# An antibody Fv against a DUF3006 protein, side chain by side chain

The starting design is an antibody Fv that sits across the strands of its target, a DUF3006 domain-containing protein from Oscillospiraceae. Every structure and binding outcome here is a computational prediction, not a measurement.

Target: MIHLSIDRFEGDYAVCENSGGEMSDILICLLPKGIKEGDIVALHDDGHYEFDIAETERRRKEIIDLQNKLFEE

Starting design: VH: QVQLQQSGAELVKPGASVKLSCTPSGFTLTYYLIQWVKQRPEQGLEWIGRISPSSGNTKYDPKFQGKATITADTSSNTAYLQLSSLTSEDTAVYYCASMPLYIVPRGAKDYWGQGTTVTVSS VL: DIEMTQSPSSLGVSVGEKVTMSCKSSQNLLNEEKGISSLAWYQQKPGQSPKLLIYWESYRFSGVPDRFTGTGSGTDFTLTISSVKAEDLAVYYCQQFSHYPYTFGAGTKLELK

A model of the two together, with the target as the first chain:
């Protein structure tokens, strides 16, 4: 299972970033409906895309936790 | 530009084995699917199989089970096709190609390797 | 296995003509959730690797001229070249990627009259 972060939309394509920082294009019609910038999707071996709610929320929590640590001083 | 670079031509005897390589330039193999395709002289395209390098999962056309073995080595960023027990029927050009069906490396223009000619002769 | 039948096997054309070629699948290739079919078209010139033209039935791949159009209906697919150029003389293959093995059609050869 491959995780991709939605960076932006260009025409028919979503521009996405993998965990190694490489950029890729995905046809928007293959992505879950309602996908937006900053969302994480998972690509399965059978080629289907799934919105990764758990990974999206986990990354959001990590950002919030880092922000809270920075502001406790 | 992104491309797939394949190993050089092979001239081999019947009964031998060969291992062909396919190395992407400009992208990391583990984030894509790689297929292998056979083309005999003046013939059409035959799908051999594909690998998901991230999981190691493979799928083969049943006609190539026992003949072809598809592998990937993430540390060398290279996919391989091994052909065993070669006969004259295996004389062909063998292509690797990414499968842009689901995901496309950005900046890539050509998703097929240049092909590797395998010639099996006694 | 899904059988892919291409017709005609060869076709003679003049530069500037509209050309239509057919690819028929023995099974429905429609992805019901996405509303598009798992079909690709490739162009192969003599001595060259195949080149992707169309994927997911109708989407032109990057850099492909807009004179190439893919259409279809789950089992019946058409590649159209609106005005043939000399550089379009090649063999055209379709490939399904709905079910393993991902089979190719036998090809349609486009030749100059």
């Amino acid at each position: 299972m491959i995780h991709l972060s939605i960076d932006r939309f260009e025409g028919d394509y979503a521009v996405c970033e993998n965990s190694g920082g490489e950029m890729s294009d995905i046809l928007i019609c293959l992505l879950p409906k309602g996908i937006k910038e900053g969302d994480i999707v998972a690509l399965h071996d059978d080629g289907h895309y799934e919105f990764d709610i758990a990974e999206t929320e986990r990354r959001r929590k990590e950002i919030i936790d880092l922000q809270n640590k920075l502001f406790e001083e | 530009q992104v491309q797939l670079q394949q190993s050089g031509a092979e001239l081999v005897k019947p009964g031998a084995s060969v291992k062909l390589s396919c190395t992407p330039s400009g992208f990391t193999l583990t984030y894509y699917l790689i297929q292998w395709v056979k083309q005999r002289p003046e013939q059409g395209l035959e799908w051999i199989g594909r690998i998901s390098p991230s999981s190691g999962n493979t799928k083969y056309d049943p006609k190539f089970q026992g003949k072809a073995t598809i592998t990937a080595d993430t540390s060398s960023n290279t996919a391989y096709l091994q052909l065993s027990s070669l006969t004259s029927e295996d004389t062909a050009v063998y292509y690797c190609a990414s499968m842009p069906l689901y995901i496309v490396p950005r900046g890539a223009k050509d998703y097929w390797g240049q092909g590797t000619t395998v010639t099996v002769s006694s | 296995d899904i059988e892919m039948t291409q017709s005609p096997s060869s076709l003679g054309v003049s530069v500037g003509e509209k050309v239509t070629m057919s690819c028929k699948s023995s099974q429905n290739l429609l992805n019901e959730e996405k509303g598009i079919s798992s079909l690709a078209w490739y162009q192969q010139k003599p001595g060259q690797s195949p080149k992707l033209l169309i994927y997911w039935e109708s989407y032109r791949f990057s850099g492909v001229p807009d004179r190439f159009t893919g259409t279809g209906s789950g089992t019946d697919f058409t590649l159209t070249i609106s005005s043939v150029k000399a550089e379009d003389l090649a063999v055209y293959y379709c490939q399904q990627f709905s079910h393993y093995p991902y089979t190719f059609g036998a090809g349609t050869k486009l030749e100059l009259k």

Binder residues carry HC or LC for the heavy or light chain, and all others belong to the target. Numbering runs sequentially along each chain and follows no antibody scheme.

CDR-H3 lies in the middle of the site. HC Val104 and HC Arg106 pair their backbones with target Asp25 and Met23, while HC Tyr102 and HC Ile103 rest against target Leu43. CDR-H1 meets the stretch from target Asn18 to Ser24, and CDR-H2 gathers around target Asp45. The light chain covers target Tyr13, Leu27 and the helical residues Cys29 and Leu30. Each step alters the best design so far, called the template.

## CDR-H1 and CDR-H2

Step 1 makes HC F27R and HC N57K. Basically, the pair pushes predicted binding downward. HC Phe27 only grazes target Glu22, whereas the arginine hydrogen-bonds to the backbone of Met23. However, HC Lys57 drops the asparagine's bond to target Asp45 despite its complementary charge, and HC Tyr31 loses its bond to the Gly20 backbone. Either change could be responsible, and neither is kept.

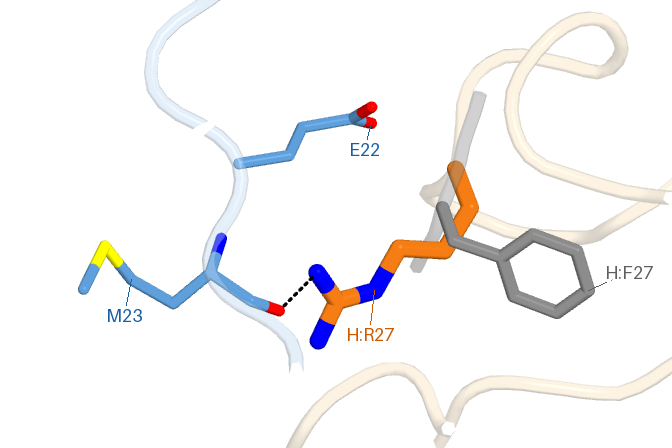
HC F27R beside target Glu22 and Met23, with the old side chain gray, the new one orange and the target's residues blue. Throughout, dashed lines are the polar contacts of just the one model drawn; the discussion ignores those that don't recur across predictions.

Step 2 tries HC F27E alone. Modelled engagement of the target by this variant wanes sharply, and it cannot be placed reliably. The phenylalanine's marginal contact hardly explains so large a loss. Since both variants with a charge here fare badly, the ring may be supporting the shape of CDR-H1, and glutamate may also be repelled by target Glu22.

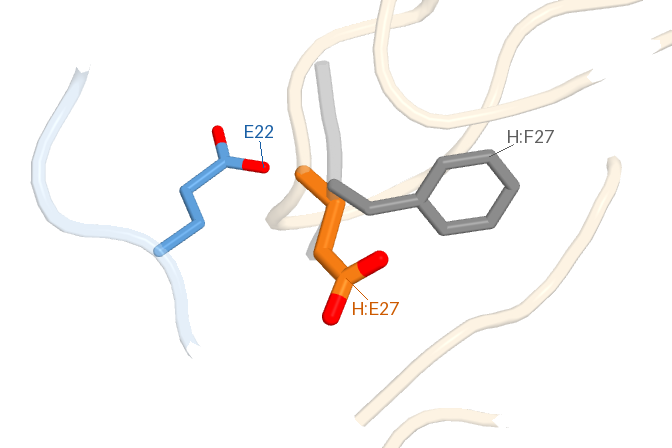
HC F27E laid onto the earlier design's pose, near target Glu22.

Step 3 is HC N57H. The predicted affinity it confers roughly equals that of the template. Histidine hydrogen-bonds to target Asp45 just as asparagine does, so one donor apparently substitutes for another. The template keeps HC Asn57.

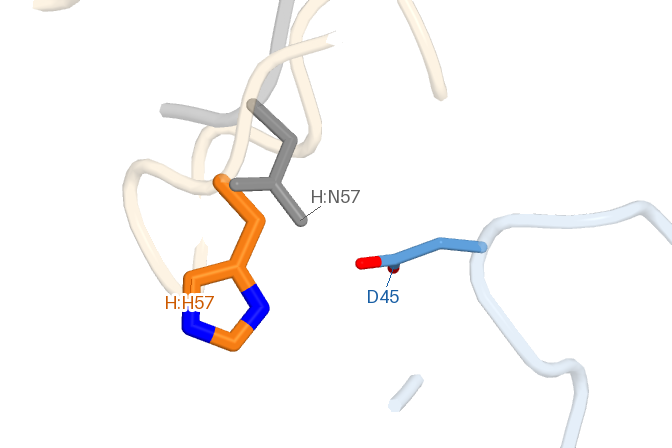
HC N57H beside target Asp45.

## CDR-H3 and the neighboring light chain

Step 4 combines HC I103L and HC R106F. Where these changes are made, computed affinity falls steeply, and no dependable binding geometry emerges. In the template, HC Ile103 fits against target Leu4, Ser24 and Leu43, and HC Arg106 forms salt bridges with Glu10 and Asp25. Leucine branches differently, and phenylalanine would bring a nonpolar ring up to those carboxylates. Either could spoil the fit.

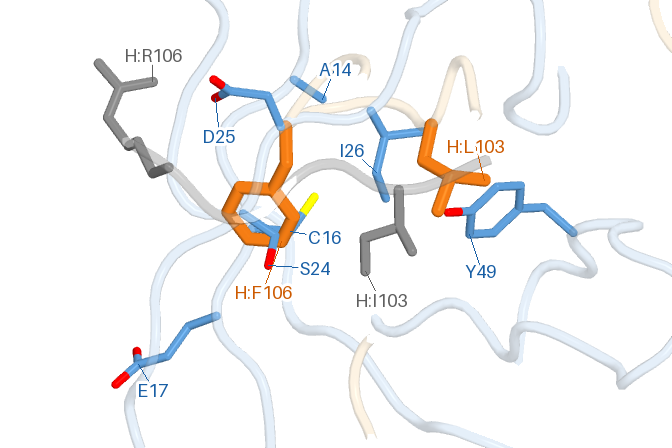
HC R106F and HC I103L laid onto the earlier design's pose, with target residues including Ser24, Asp25, Ile26 and Tyr49.

Step 5 pairs HC R106S with LC K34A. Computed against the template, the outcome is about flat for binding. Serine gives up the salt bridges but keeps the backbone pairing with target Met23, and it hydrogen-bonds to Asp25 and the backbones of Met23 and Ser24. LC Ala34 loses the lysine's bond to the target Leu30 backbone. Elsewhere, LC Glu33 gains a bond to target His48 and HC Asn57 loses its bond to Asp45. A polar residue may therefore suffice at HC 106, although the changes could be offsetting each other. Neither is kept.

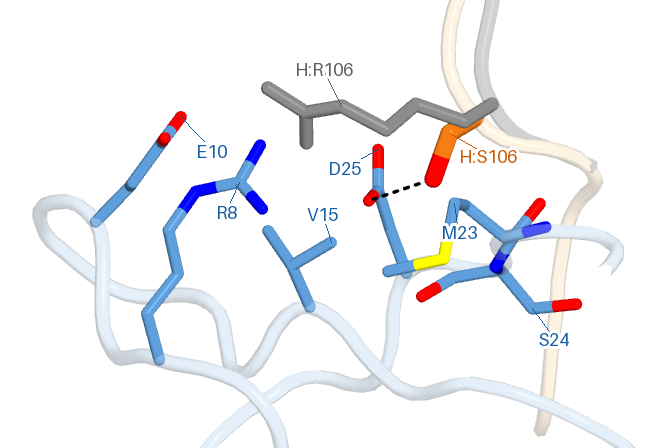
HC R106S among target Arg8, Glu10, Val15, Met23, Ser24 and Asp25.

Step 6 makes HC Y102L and LC K34L. It seems that this pair is strongly unfavorable to predicted binding, leaving the complex without a trustworthy arrangement. HC Tyr102 normally lies against target Leu43 and Gly47, with its backbone bonded to Tyr49, while LC Lys34 touches Leu30. Because the lysine was replaced without net cost in step 5, suspicion falls on the missing ring, though leucine at LC 34 is not cleared.

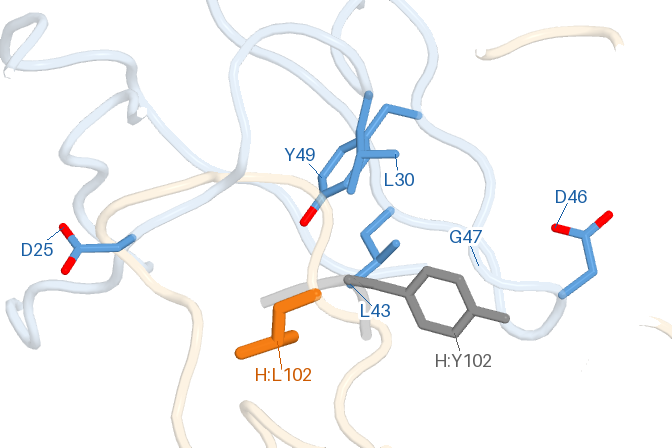
HC Y102L laid onto the earlier design's pose, with target residues including Leu43, Gly47 and Tyr49.

Step 7 is LC Y100G, in CDR-L3. Basically, it pushes modelled binding downward. The tyrosine only brushes target Asp45, and glycine makes no lasting contact. HC Arg106 also stops packing against target Asp25, which suggests an indirect effect: the ring may help brace neighboring loops, and glycine would loosen them.

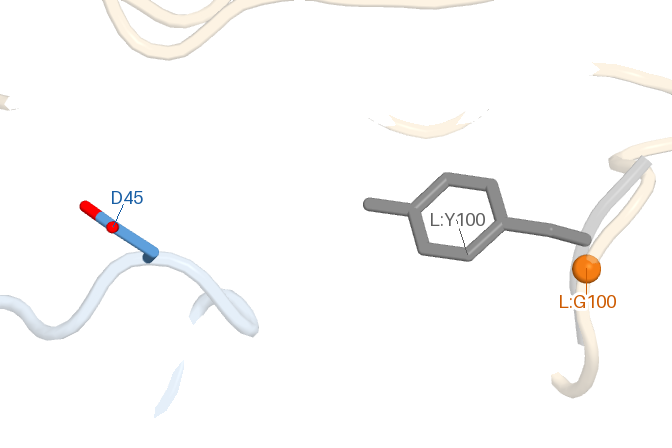
LC Y100G near target Asp45.

Step 8 combines HC V104I with the framework change LC Y55F. Predicted engagement of the target by this variant intensifies, and it becomes the template. HC Ile104 keeps the backbone pairing with target Asp25 and, being a carbon larger, now packs against Asp25 and Tyr13. LC Phe55 trades a hydrogen bond to that same Tyr13 for packing and stays on Leu27. HC Tyr31 loses its bond to target Gly20. The likely gain is a snugger nonpolar surround for the Tyr13 ring, though this step cannot divide the credit.

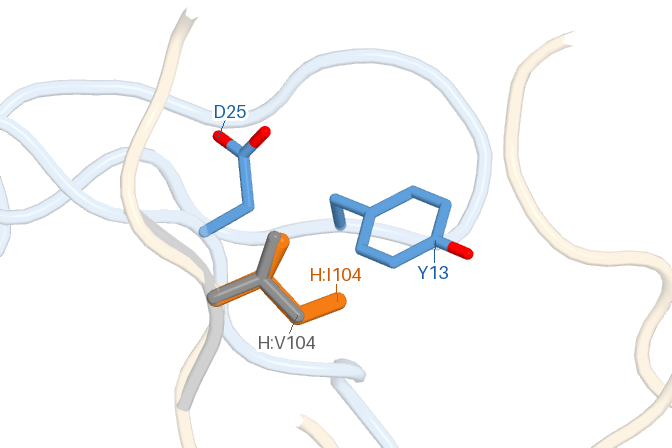
HC V104I beside target Tyr13 and Asp25.

Step 9 makes HC L29I and HC Y102F. The affinity they are predicted to confer exceeds that of the template, and both are carried forward. Neither residue at HC 29 holds a contact with the target. HC Phe102 keeps the packing on target Gly47 and the backbone bond to Tyr49, so the hydroxyl looks dispensable. HC Tyr31 regains its bond to Gly20, while HC Ser54 comes away from Ile2. These small shifts do not clearly explain the gain or assign it to either change.

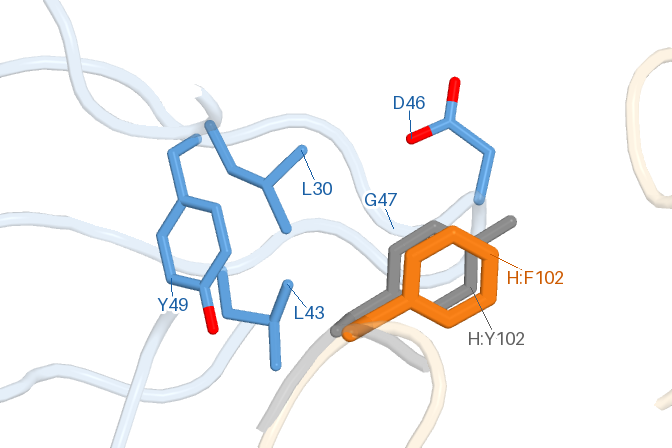
HC Y102F among target Leu30, Leu43, Asp46, Gly47 and Tyr49.

Step 10 tries HC P105K. Where this change is made, expected affinity drops a long way. Both proline and lysine merely skim target Met23, but contacts shift across the site. HC Tyr32 loses its bond to target Ser24, LC Tyr59 leaves Cys29, and HC Phe102 picks up Leu43. Proline restricts the backbone between the residues that pair with the target strand, so it probably holds CDR-H3 in shape. It stays.

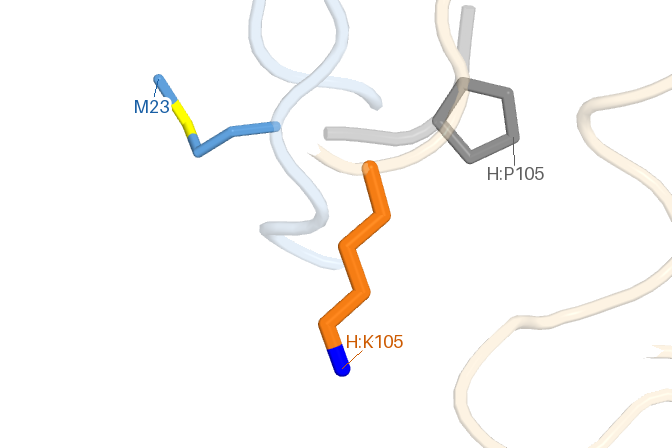
HC P105K near target Met23.

Step 11 is HC L101Q. Computed against the template, the outcome is positive for binding, and the glutamine is carried forward. Both side chains sit at the limit of contact with target Leu30, and HC Tyr31 loses a hydrogen bond to Ser19, so the contacts do not explain the gain. Possibly a polar side chain is more comfortable where leucine finds so little target surface to cover.

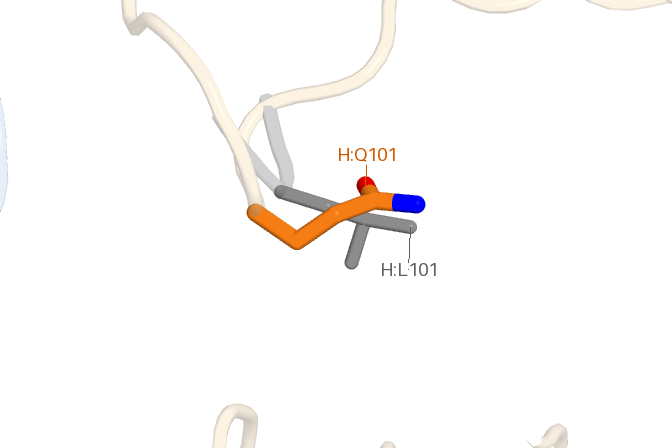
HC L101Q, with no target residue close enough to be drawn.

## The Asp45 loop and the Tyr13 patch

Step 12 pairs HC S55R with the reversion LC F55Y. It seems that together they are very unfavorable to modelled binding. The arginine turns serine's hydrogen bond with target Asp45 into a salt bridge, and HC Asn57 gains a bond there, but HC Ser52 loses its packing on that aspartate. LC Tyr55 bonds to target Tyr13 again, while HC Ile104 loses its packing on Tyr13 and Asp25. The new polar contacts apparently fail to repay the lost fit.

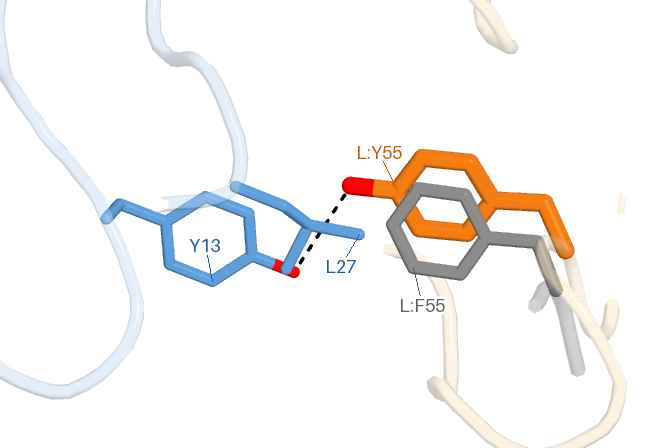
LC F55Y beside target Tyr13 and Leu27.

Step 13 makes HC L33I. Basically, it moves predicted binding almost nowhere, and the template stands. Leucine lightly touches target Asp45 and Gly47, and isoleucine is just as tenuous against His44 and Asp45. LC Ile36 comes off target Cys29 without evident cost.

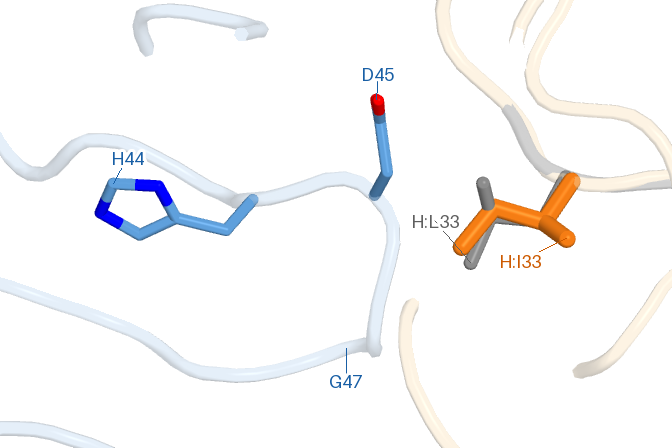
HC L33I near target His44, Asp45 and Gly47.

Step 14 tries LC Y59K, in CDR-L2. Computed engagement of the target persists essentially unchanged. Tyrosine lies across target Asp12, Leu27 and Cys29, whereas lysine lies across Asp12, Tyr13 and Leu27 and forms a salt bridge with Asp12. LC Ile36 also leaves Cys29. The charge pair may simply balance the lost packing, and the tyrosine is retained.

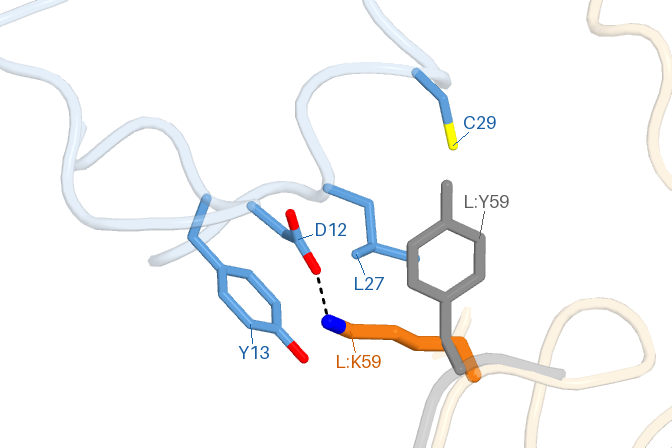
LC Y59K among target Asp12, Tyr13, Leu27 and Cys29.

Step 15 combines HC L33V and LC Y102W. Where both are made, predicted affinity is roughly preserved. HC Val33 still just reaches target Asp45, and LC Trp102 loses the tyrosine's faint touch on Asp46. HC Tyr31 exchanges packing on target Gly20 for a bond to Ser19, and HC Phe102 gains Asp46. Meanwhile HC Arg50 loses its bond to the Asp45 backbone, and LC Ile36 leaves Cys29. Both changed positions look peripheral, and neither change is adopted.

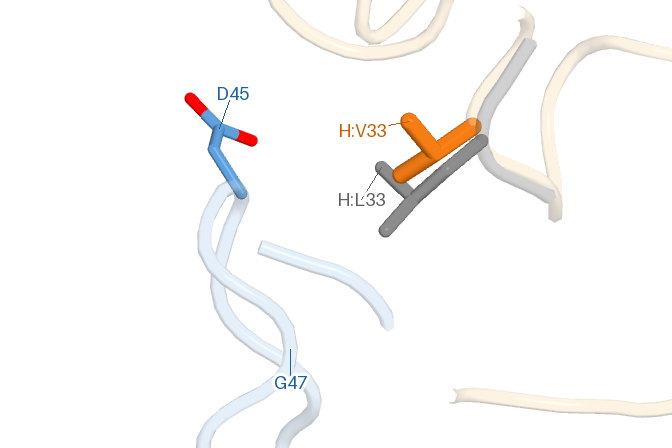
HC L33V near target Asp45 and Gly47.

Step 16 makes LC F55Y alone. The modelled affinity it confers trails that of the template. The hydroxyl again bonds to target Tyr13, and HC Ile104 again loses its packing on that residue. Farther off, HC Tyr32 switches its bonding from target Ser24 to Asn18 and Glu22, and HC Asn57 swaps packing on Asp45 for a hydrogen bond. This isolates a benefit of LC Phe55, plausibly that it lets Tyr13 settle against both chains. Since step 12 fares worse still, HC S55R probably adds a penalty of its own there.

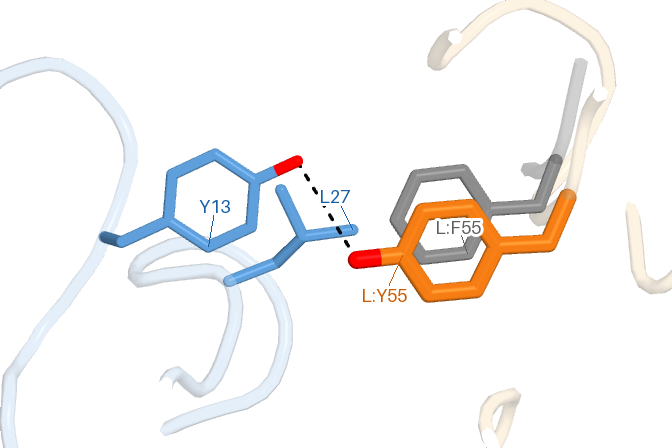
LC F55Y with target Tyr13 and Leu27.

## Aromatic residues on the flanks

Step 17 is HC Y31W. Computed against the template, the outcome is about level for binding, so the tyrosine stays. Tryptophan keeps the packing on target Asn18 and Gly20 but gives up Ile2, Glu22 and the hydrogen bond to the Gly20 backbone. An aromatic face over this turn may be all that is needed.

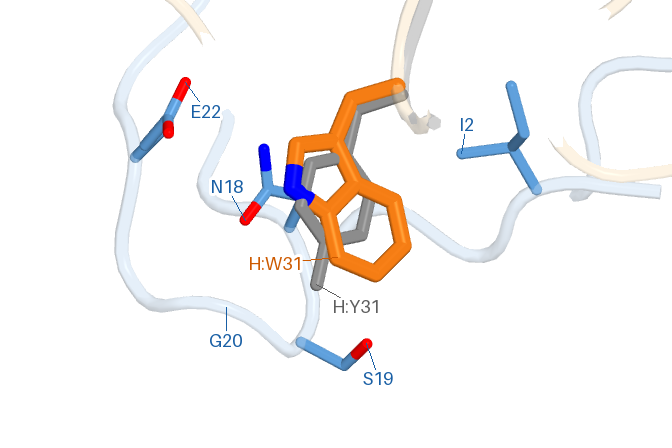
HC Y31W among target Ile2, Asn18, Ser19, Gly20 and Glu22.

Step 18 pairs HC Q101L with LC W56F. It seems that these changes, placed in the template, are unfavorable to predicted binding. LC Phe56 covers target Leu27 and Leu30 as tryptophan does, and HC Leu101 remains marginal to Leu30. HC Ile104 loses its packing on target Tyr13, while HC Asn57 gains a bond to Asp45. Undoing step 11 could account for the decline, so the effect of the smaller ring is unresolved.

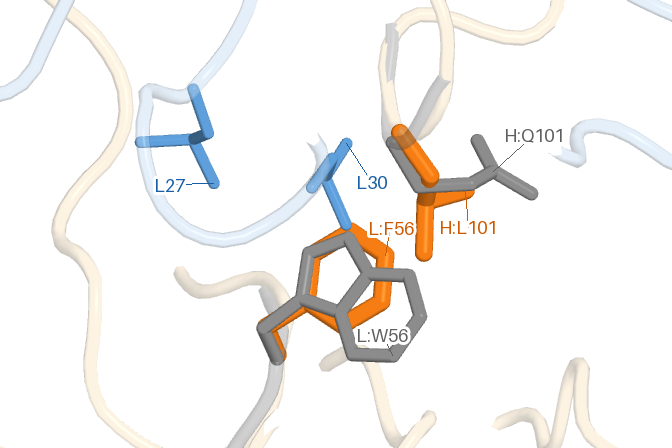
LC W56F and HC Q101L with target Leu27 and Leu30.

## The interface as a whole

The best design is the template from step 11, carrying HC L29I, HC L101Q, HC Y102F, HC V104I and LC Y55F. It is predicted to bind far better than the start, and its interface is modelled with confidence.

Final design: VH: QVQLQQSGAELVKPGASVKLSCTPSGFTITYYLIQWVKQRPEQGLEWIGRISPSSGNTKYDPKFQGKATITADTSSNTAYLQLSSLTSEDTAVYYCASMPQFIIPRGAKDYWGQGTTVTVSS VL: DIEMTQSPSSLGVSVGEKVTMSCKSSQNLLNEEKGISSLAWYQQKPGQSPKLLIFWESYRFSGVPDRFTGTGSGTDFTLTISSVKAEDLAVYYCQQFSHYPYTFGAGTKLELK

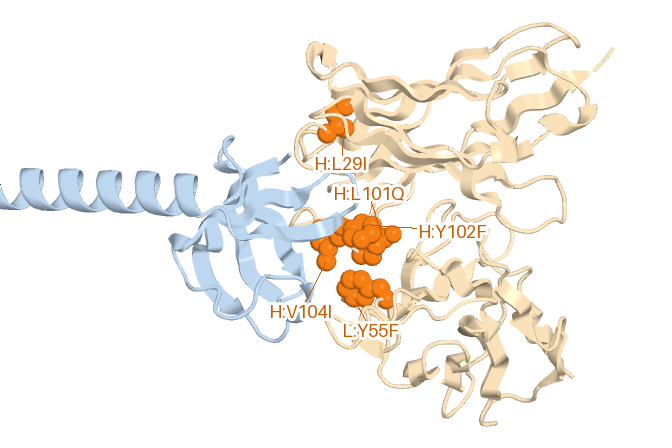
The whole final complex, with the target pale blue, the binder pale orange and the side chains that differ from the start as orange spheres.

The predictions favor a CDR-H3 that pairs its backbone with target Met23 and Asp25 and keeps proline at HC 105. The best arrangement has an aromatic ring at HC 102 over target Gly47 and isoleucine at HC 103 against Leu4 and Leu43. At HC 106 it has a polar side chain able to bond with Asp25, though a positive charge may be optional. Glutamine is preferred to leucine at HC 101.

Around target Tyr13, Leu27 and Leu30, the predictions favor nonpolar packing, supplied by HC Ile104, LC Phe55 and LC Trp56. Target Asp45 is well served by the compact donors HC Ser52 and HC Ser55, with HC Arg50 reaching its backbone. HC 31, HC 33, HC 57 and LC 59 each tolerate some substitution.

The predictions argue against a charge at HC 27, glycine at LC 100 and a hydroxyl on the ring at LC 55. Less certainly, because these changes come in pairs, they also argue against leucine at HC 102 or 103, phenylalanine at HC 106, and long basic side chains at HC 55 or 57. On this surface, close packing and well-supported loops appear to do more for predicted binding than an added salt bridge.